# Editing a nanobody against 3-dehydroquinate dehydratase

The surface this nanobody covered on bacterial 3-dehydroquinate dehydratase was made of two helices, a short strand and the loops beside it. Much of it was hydrophobic, with charged side chains and exposed backbone around the edges. All structures and outcomes here were computed, and none was measured experimentally.

Target sequence: MAEIDARLQALGRELDVEVESFQTNHEGEMCERIHQAYADGVDAVLINAGAWTHYSYGIRDALAILPVPIVEIHMSNIHAREPFHHQSVFAEIAKGQICGFGTESYLLGLCAAVAATAQ

Starting nanobody: QVQLVETGGGSVQAGDSLTLSCAASERMDNILFVGWYRQVPGKEREPVAALYPLIGRINYADSVEGRFTISRDNAKNTMYLRMSSLKPEDTAVYYCAALAEDPDGRFRVYWGQGTQVTVSS

Co-folded model of the target and the binder:
Amino acid sequence: MAEIDARLQALGRELDVEVESFQTNHEGEMCERIHQAYADGVDAVLINAGAWTHYSYGIRDALAILPVPIVEIHMSNIHAREPFHHQSVFAEIAKGQICGFGTESYLLGLCAAVAATAQ
Amino acid sequence: QVQLVETGGGSVQAGDSLTLSCAASERMDNILFVGWYRQVPGKEREPVAALYPLIGRINYADSVEGRFTISRDNAKNTMYLRMSSLKPEDTAVYYCAALAEDPDGRFRVYWGQGTQVTVSS
């Protein structure tokens, strides 16, 4: 995670954007961070929700209040795994989904988020 | 919907050149990434070349630096990999990939089905 954050910060500087990172193992803390992002007026969100992707309507509802692009990130190709991994509860609210590029998925996600905010 | 199709693969001798093409079946908007990958049977797919239009950056794997050139032609909706000074170790199935906006306005990753390149010594 520290390596990914460092790469995101470096790419953010190239794209002239500020990147803030947050990680938690607690669904409630993630919802609170998303609510804080709304209050802070962020311009976009990249989210890797892990297993929550497949079932957390709590996180989905929190993300849905954001008036900005949401880009879904997965390091592995979730569509090549077991059937329940194919579903994302974020699909209707996400501006994009990037999976299967390992840590590069985050960097591609930042590019997509920046492009989406320019639209 | 959008399909990427690689062409231009084939069998050549060491030292020859070959150009791979990757054509999209429909126009893709806001292309944010174009990549070429290759895979040898029994090994994982590895990156070869990447183009990031938003920041004007091109990256190559160390093993192909100076020999391969990635490019694209927006008018033809086609991406290219020019391979020169080919070596037997360049033998692989080559795949193109792109990150672009689909007609619904969502960013998606697209992959081609691959084209075989075989380099004989």
């Amino acid at each position: 995670m520290a390596e990914i954050d460092a790469r995101l910060q470096a790419l953010g500087r190239e794209l002239d954007v500020e990147v803030e990172s947050f990680q938690t193992n607690h669904e409630g803390e993630m919802c609170e961070r998303i609510h804080q992002a709304y209050a802070d007026g962020v311009d976009a969100v990249l989210i890797n929700a892990g297993a929550w992707t497949h079932y957390s309507y709590g996180i989905r509802d929190a993300l849905a209040i954001l008036p900005v692009p949401i880009v879904e990130i997965h390091m592995s190709n979730i569509h090549a795994r077991e059937p329940f991994h194919h579903q994302s509860v974020f699909a209707e609210i996400a501006k994009g989904q990037i999976c299967g590029f390992g840590t590069e998925s985050y960097l591609l996600g930042l590019c997509a988020a920046v492009a989406a905010t320019a639209q | 919907q959008v399909q990427l199709v690689e062409t231009g693969g084939g069998s050549v001798q060491a030292g020859d050149s070959l150009t791979l093409s990757c054509a999209a079946s429909e126009r893709m908007d806001n292309i944010l990434f174009v990549g070429w990958y290759r895979q040898v049977p029994g090994k994982e797919r590895e990156p070869v070349a990447a183009l990031y239009p938003l920041i004007g950056r091109i990256n190559y794997a160390d093993s192909v630096e100076g020999r391969f050139t990635i490019s694209r032609d927006n008018a033809k909706n086609t991406m290219y990999l020019r391979m020169s000074s080919l070596k037997p170790e360049d033998t692989a199935v080559y795949y193109c990939a792109a990150l672009a906006e689909d007609p619904d306005g969502r960013f998606r990753v697209y992959w081609g089905q691959g084209t075989q390149v075989t380099v004989s010594s």

Residues are numbered sequentially along each chain, without an antibody numbering scheme. Each design was made from the working design, the best one so far, and compared with it.

In the starting model, the binder's CDR1 and CDR2 loops lay mainly against the helices, CDR3 ran along the strand, and framework residues Tyr37 and Trp111 met the target's Phe101.

## CDR3 along the strand

The binder was modified through Leu99→Ile, and its predicted affinity fell. Ile99 kept leucine's contacts with the target's Ile98 and Leu108 and added Phe101. However, the binder's Phe107 lost its backbone hydrogen bond to target Gln97 and its packing on Ala116. Branching nearer the backbone may have nudged the loop out of place.

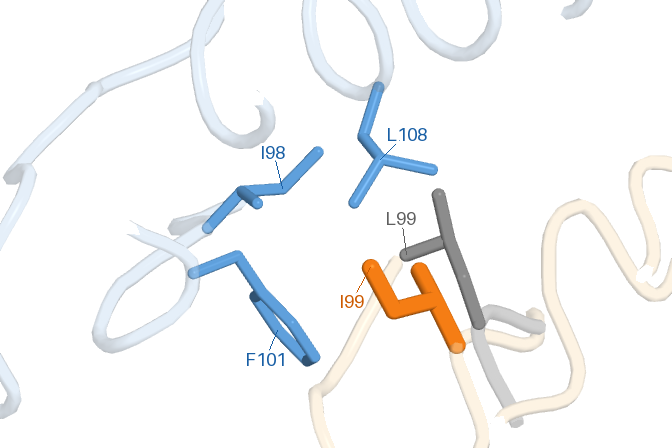
Leu99→Ile beside target Ile98, Phe101 and Leu108, with the old side chain gray, the new one orange and target residues blue. These views use one predicted model apiece and draw its polar contacts as dashes; the text follows the consensus of the predictions, so the two can differ.

The design with Glu101→Gln and Arg106→Lys behaved as an improved binder in the prediction. Glu101 had only grazed the target's Lys95, whereas Gln101 hydrogen-bonded to its Gln119. Lys106 kept arginine's bond to the backbone of target Ala91, gave up the one to Glu92, and packed on Gly96 as well as Lys95. Either edit could have been responsible, and both entered the working design.

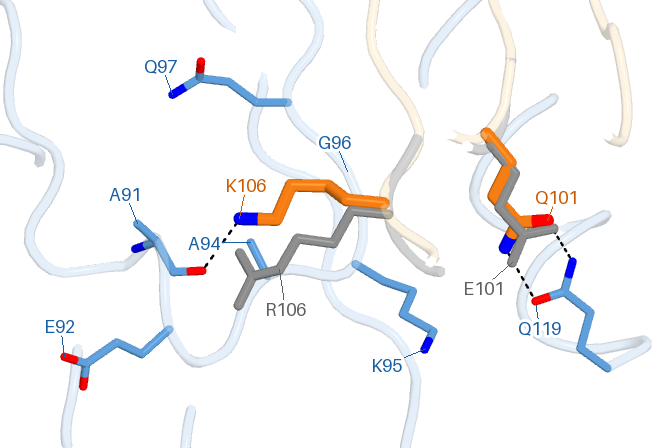
Arg106→Lys and Glu101→Gln, with target residues including Ala91, Lys95, Gly96 and Gln119.

## The helix face and the loops around it

For Phe33→Val with Phe107→Tyr, the predicted binding outlook was strongly negative. The complex could no longer be modelled reliably. Phe33 had covered the target's Phe101 and Leu108, and Phe107 had rested on its Ala112, Ala115 and Ala116. Valine offers less surface and tyrosine brings a hydroxyl to a nonpolar patch, so either might have done the damage.

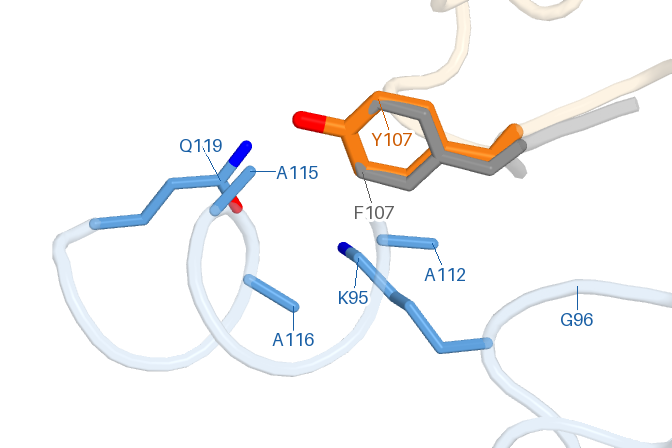
Phe107→Tyr, with target residues including Ala112, Ala115 and Ala116.

Under Tyr52→Phe and Gly105→Ser, modelled binding was much worse, and no trustworthy arrangement emerged. Phenylalanine lacks the hydroxyl through which Tyr52 had bonded to the target's Glu104. Gly105 had hardly met the target, but glycine can allow turns that serine strains, so it remained a suspect too.

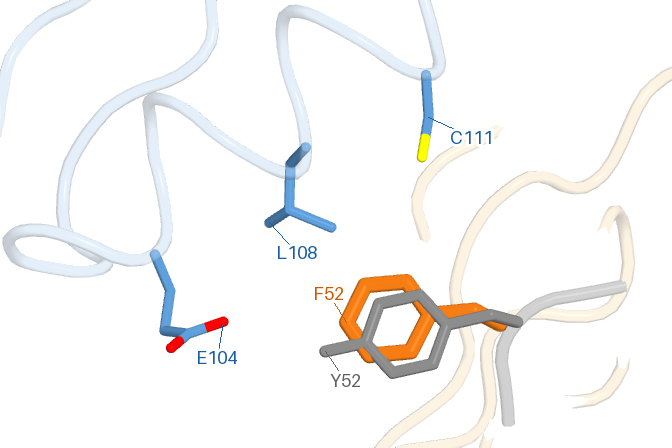
Tyr52→Phe beside target Glu104, Leu108 and Cys111.

The next edit, Pro53→Arg, was predicted to strengthen binding. Neither residue touched the target consistently, and the binder's Leu99 even lost its packing on target Ile98, so the contacts did not explain the gain. Arg53 joined the working design.

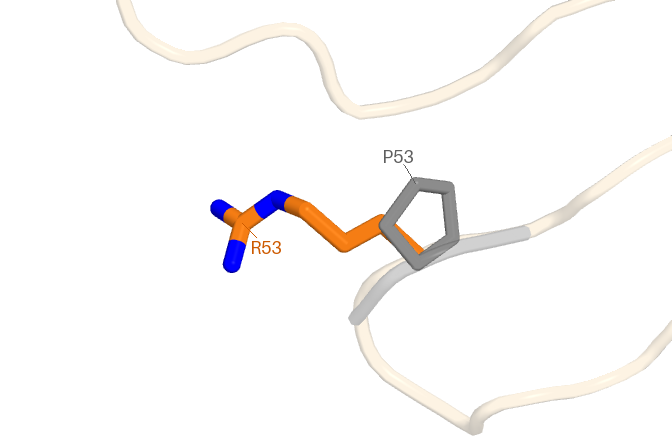
Pro53→Arg, with no target residue close enough to be drawn.

Given Asn30→Phe and Ala97→Phe, the expected binding was greatly diminished. Asn30 had brushed the target's Gln119, while Phe30 found no lasting partner. Phe97 packed on target Phe101 just as alanine had, and the binder's Lys106 slipped off target Gly96. Crowding at binder position 97 or an exposed ring at 30 could have been the cause.

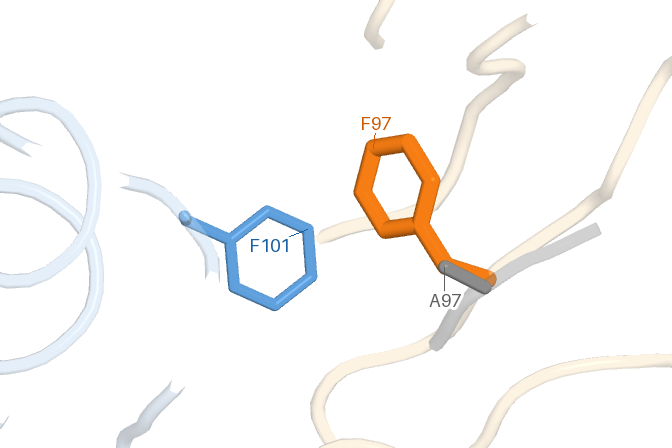
Ala97→Phe beside target Phe101.

With Phe33→Tyr and Val109→Thr, predicted affinity rose. Tyr33 stayed on the target's Leu108 but left its Phe101. Threonine, shaped much like valine, kept the packing on target Ile98 and Phe101 and added a hydrogen bond to the backbone of Cys99. That bond was a plausible source of the gain, though the pairing left the credit open. Both edits were carried forward.

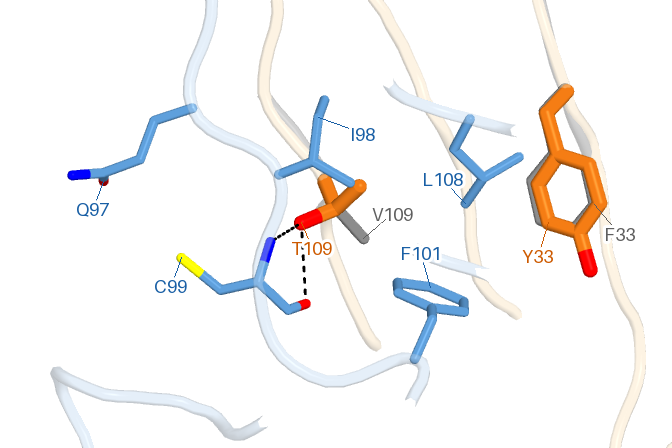
Val109→Thr and Phe33→Tyr, with target residues including Ile98, Cys99, Phe101 and Leu108.

## Between strand and helix

The design carrying Leu99→Phe and Phe107→Tyr came out as a badly compromised binder in the prediction, with no dependable fit to the target. Both edits added bulk where the binder had already been packed against the target, at Leu108 and at the helix alanines. Tyr107 had now featured in two such collapses, but never alone.

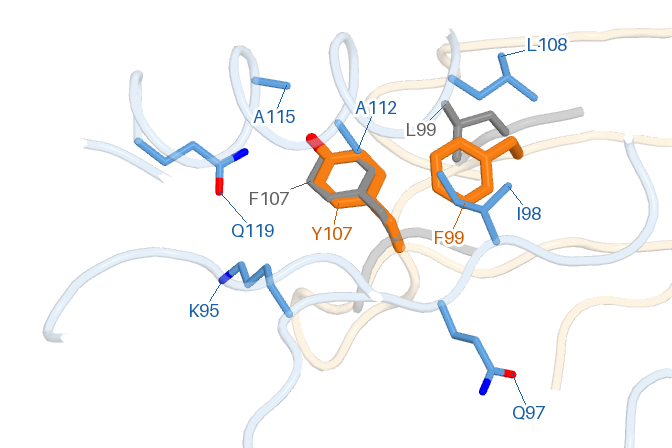
Phe107→Tyr and Leu99→Phe, with target residues including Ile98, Leu108, Ala112 and Ala115.

For Phe107→Leu, the computed outlook was sharply negative. Leu107 kept the backbone bond to the target's Lys95 but lost the one to Gln97. It still touched Ala112, yet left Ala115 and Ala116 and settled toward Val71, Lys95 and Gly96. Being hydrophobic was apparently not enough without the ring's shape and reach.

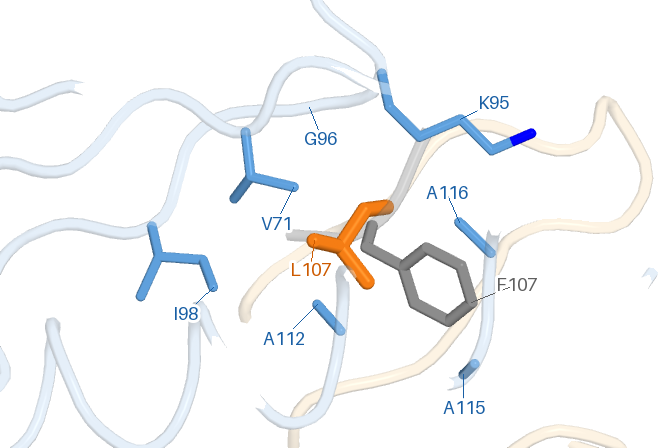
Phe107→Leu, with target residues including Val71, Lys95, Gly96 and Ala112.

Under Phe107→Asp, predicted binding was far worse. Asp107 preserved the backbone bonds to target Lys95 and Gln97, but of the helix alanines it reached only Ala112. The binder's Gln101 also lost its bond to target Gln119. Backbone pairing seemingly could not make up for a short, charged side chain on a nonpolar surface.

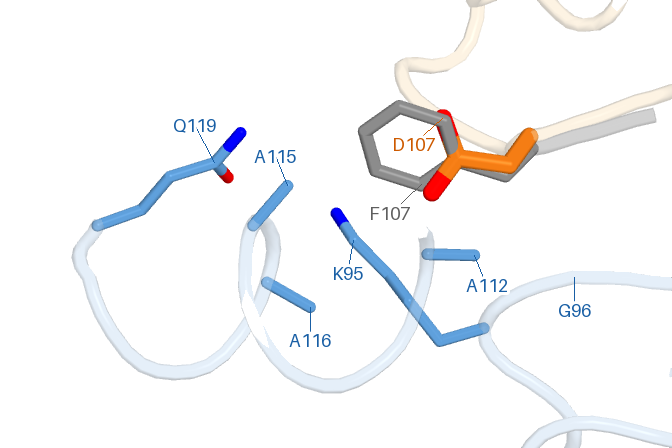
Phe107→Asp, with target residues including Lys95, Ala112, Ala115 and Ala116.

Together, Ala97→Val and Thr109→Gln were predicted to weaken binding greatly. Val97 touched the target's Phe101, as alanine had. Gln109 retained the bond to the backbone of target Cys99, but packed on Cys99 in place of Ile98. These modest shifts did not clearly account for so large a drop, although both designs that enlarged the binder's Ala97 fared badly.

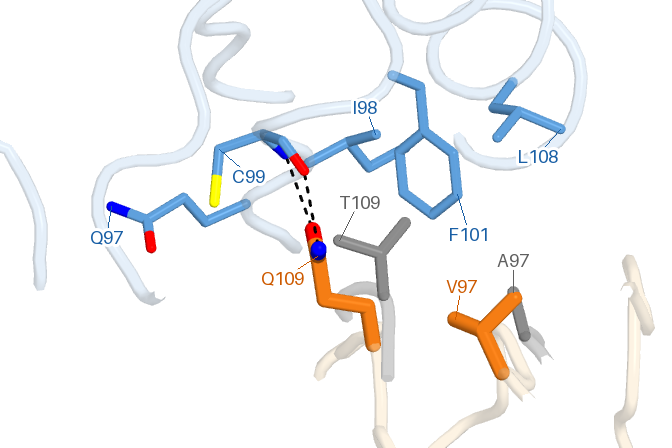
Thr109→Gln and Ala97→Val, with target residues including Ile98, Cys99 and Phe101.

Given Leu54→Glu and Leu99→Met, much poorer binding was expected. Leu54 had nestled among the target's Leu15, Cys111 and Val114, whereas Glu54 only skimmed Leu15. Met99 extended leucine's contact with target Leu108 to Ile98 and Ala112. A charge in the hydrophobic site of Leu54 looked the likelier problem, but methionine could not be cleared.

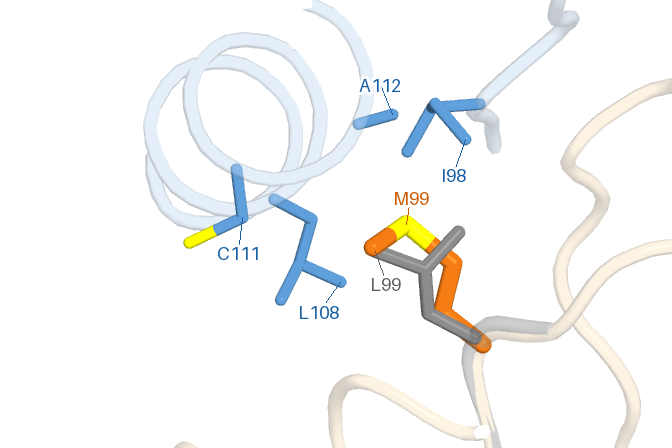
Leu99→Met beside target Ile98, Leu108, Cys111 and Ala112.

When the binder was modified through Leu99→Lys, its predicted affinity fell steeply, and the model found no convincing placement. Leucine had sat against the target's Leu108, and burying a charge there would probably be costly. Since isoleucine had also done worse, shape seemed to matter alongside hydrophobicity.

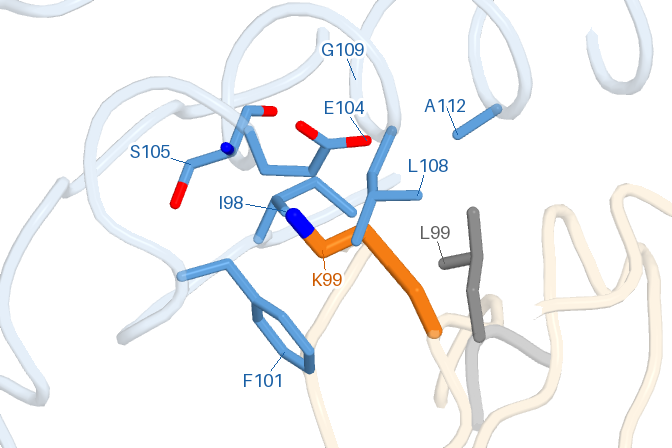
Leu99→Lys laid onto the earlier design's pose, with target residues including Ile98, Phe101, Leu108 and Ala112.

## The flanks of the interface

The Ile55→Val design behaved about the same as the working design in predicted binding. Valine packed on the target's Leu11, Glu14 and Leu15, as isoleucine had, suggesting that the extra carbon was dispensable. The working design kept Ile55.

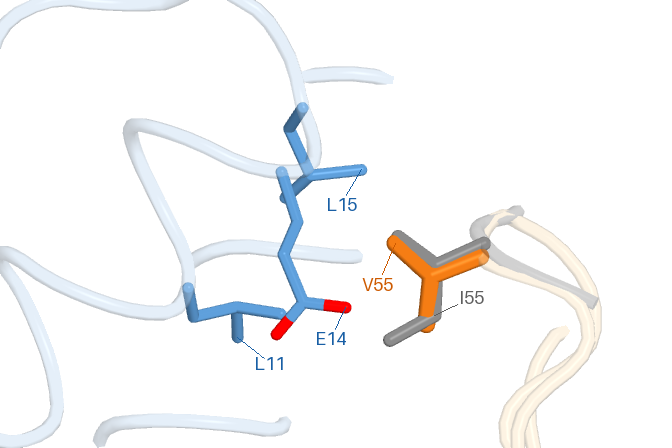
Ile55→Val beside target Leu11, Glu14 and Leu15.

For Ile55→Ala with Thr109→Ser, the modelled binding outlook was negative. Ala55 scarcely reached the target's Leu11, Glu14 and Leu15, and the neighboring binder residue Leu54 lost Leu15 too. Ser109 retained threonine's packing and its bond to target Cys99. The contacts pointed toward alanine being too small, without ruling out a cost from serine.

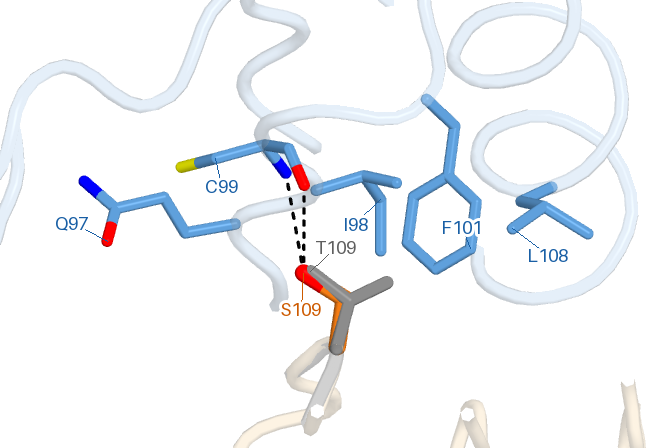
Thr109→Ser, with target residues including Ile98, Cys99 and Phe101.

Under Gln101→Leu, predicted binding was worse. Leucine could not replace the hydrogen bond to the target's Gln119 and made no stable contact of its own. This position appeared to benefit from a polar group able to reach that partner.

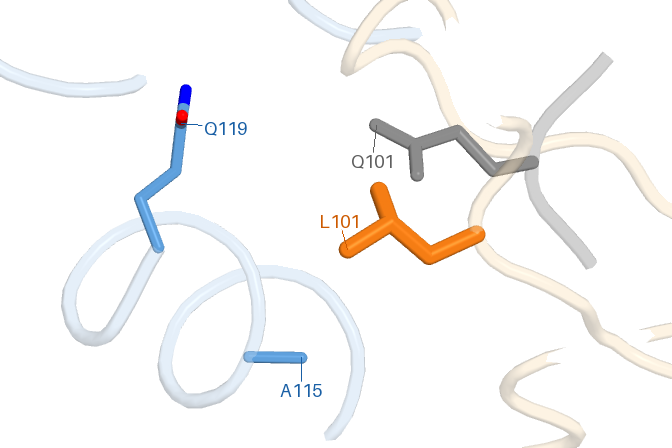
Gln101→Leu beside target Ala115 and Gln119.

The edit Thr109→Leu was predicted to weaken binding. Leu109 stayed on the target's Phe101 and traded Ile98 for Leu108, but lost the bond to the backbone of Cys99. Because the glutamine and serine designs had kept that bond and still done worse, albeit alongside other edits, the bond alone was no guarantee of a good result.

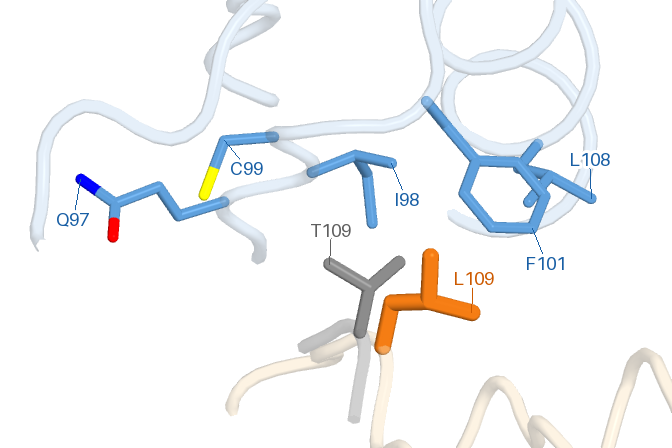
Thr109→Leu, with target residues including Ile98, Cys99, Phe101 and Leu108.

## The whole interface

The best design overall combined Phe33→Tyr, Pro53→Arg, Glu101→Gln, Arg106→Lys and Val109→Thr. It was predicted to bind far better than the starting nanobody, and its interface was modelled with confidence. That interface also included a salt bridge from binder Arg57 to target Glu14 and a hydrogen bond from binder Arg108 to target Gln97.

Final nanobody: QVQLVETGGGSVQAGDSLTLSCAASERMDNILYVGWYRQVPGKEREPVAALYRLIGRINYADSVEGRFTISRDNAKNTMYLRMSSLKPEDTAVYYCAALAQDPDGKFRTYWGQGTQVTVSS

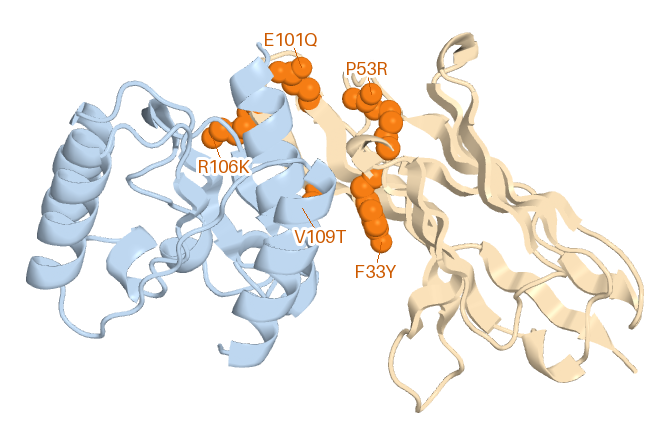
The whole final complex, with the target pale blue, the binder pale orange and side chains that differ from the start as orange spheres.

## What this target wants

The predictions favored a closely fitted hydrophobic core. That meant phenylalanine at binder position 107, covering the target's helix alanines while its backbone paired with Lys95 and Gln97, and leucine at 99 against target Leu108. Position 55 suited isoleucine or valine. With less certainty, since they were only edited in pairs, the predictions favored leucine at 54, an aromatic ring at 33, tyrosine at 52 and a small residue at 97.

Around that core, they favored polar side chains with a partner in reach: binder Thr109 for the backbone of target Cys99, and binder Gln101 for target Gln119. Lys106 was favored only in company with Gln101, and Arg53 helped for reasons the contacts did not reveal.

The changes to avoid, by these predictions, were charges in the hydrophobic core, smaller or bulkier replacements for the binder's Phe107 and Leu99, and leucine in place of its hydrogen-bonding Gln101 or Thr109.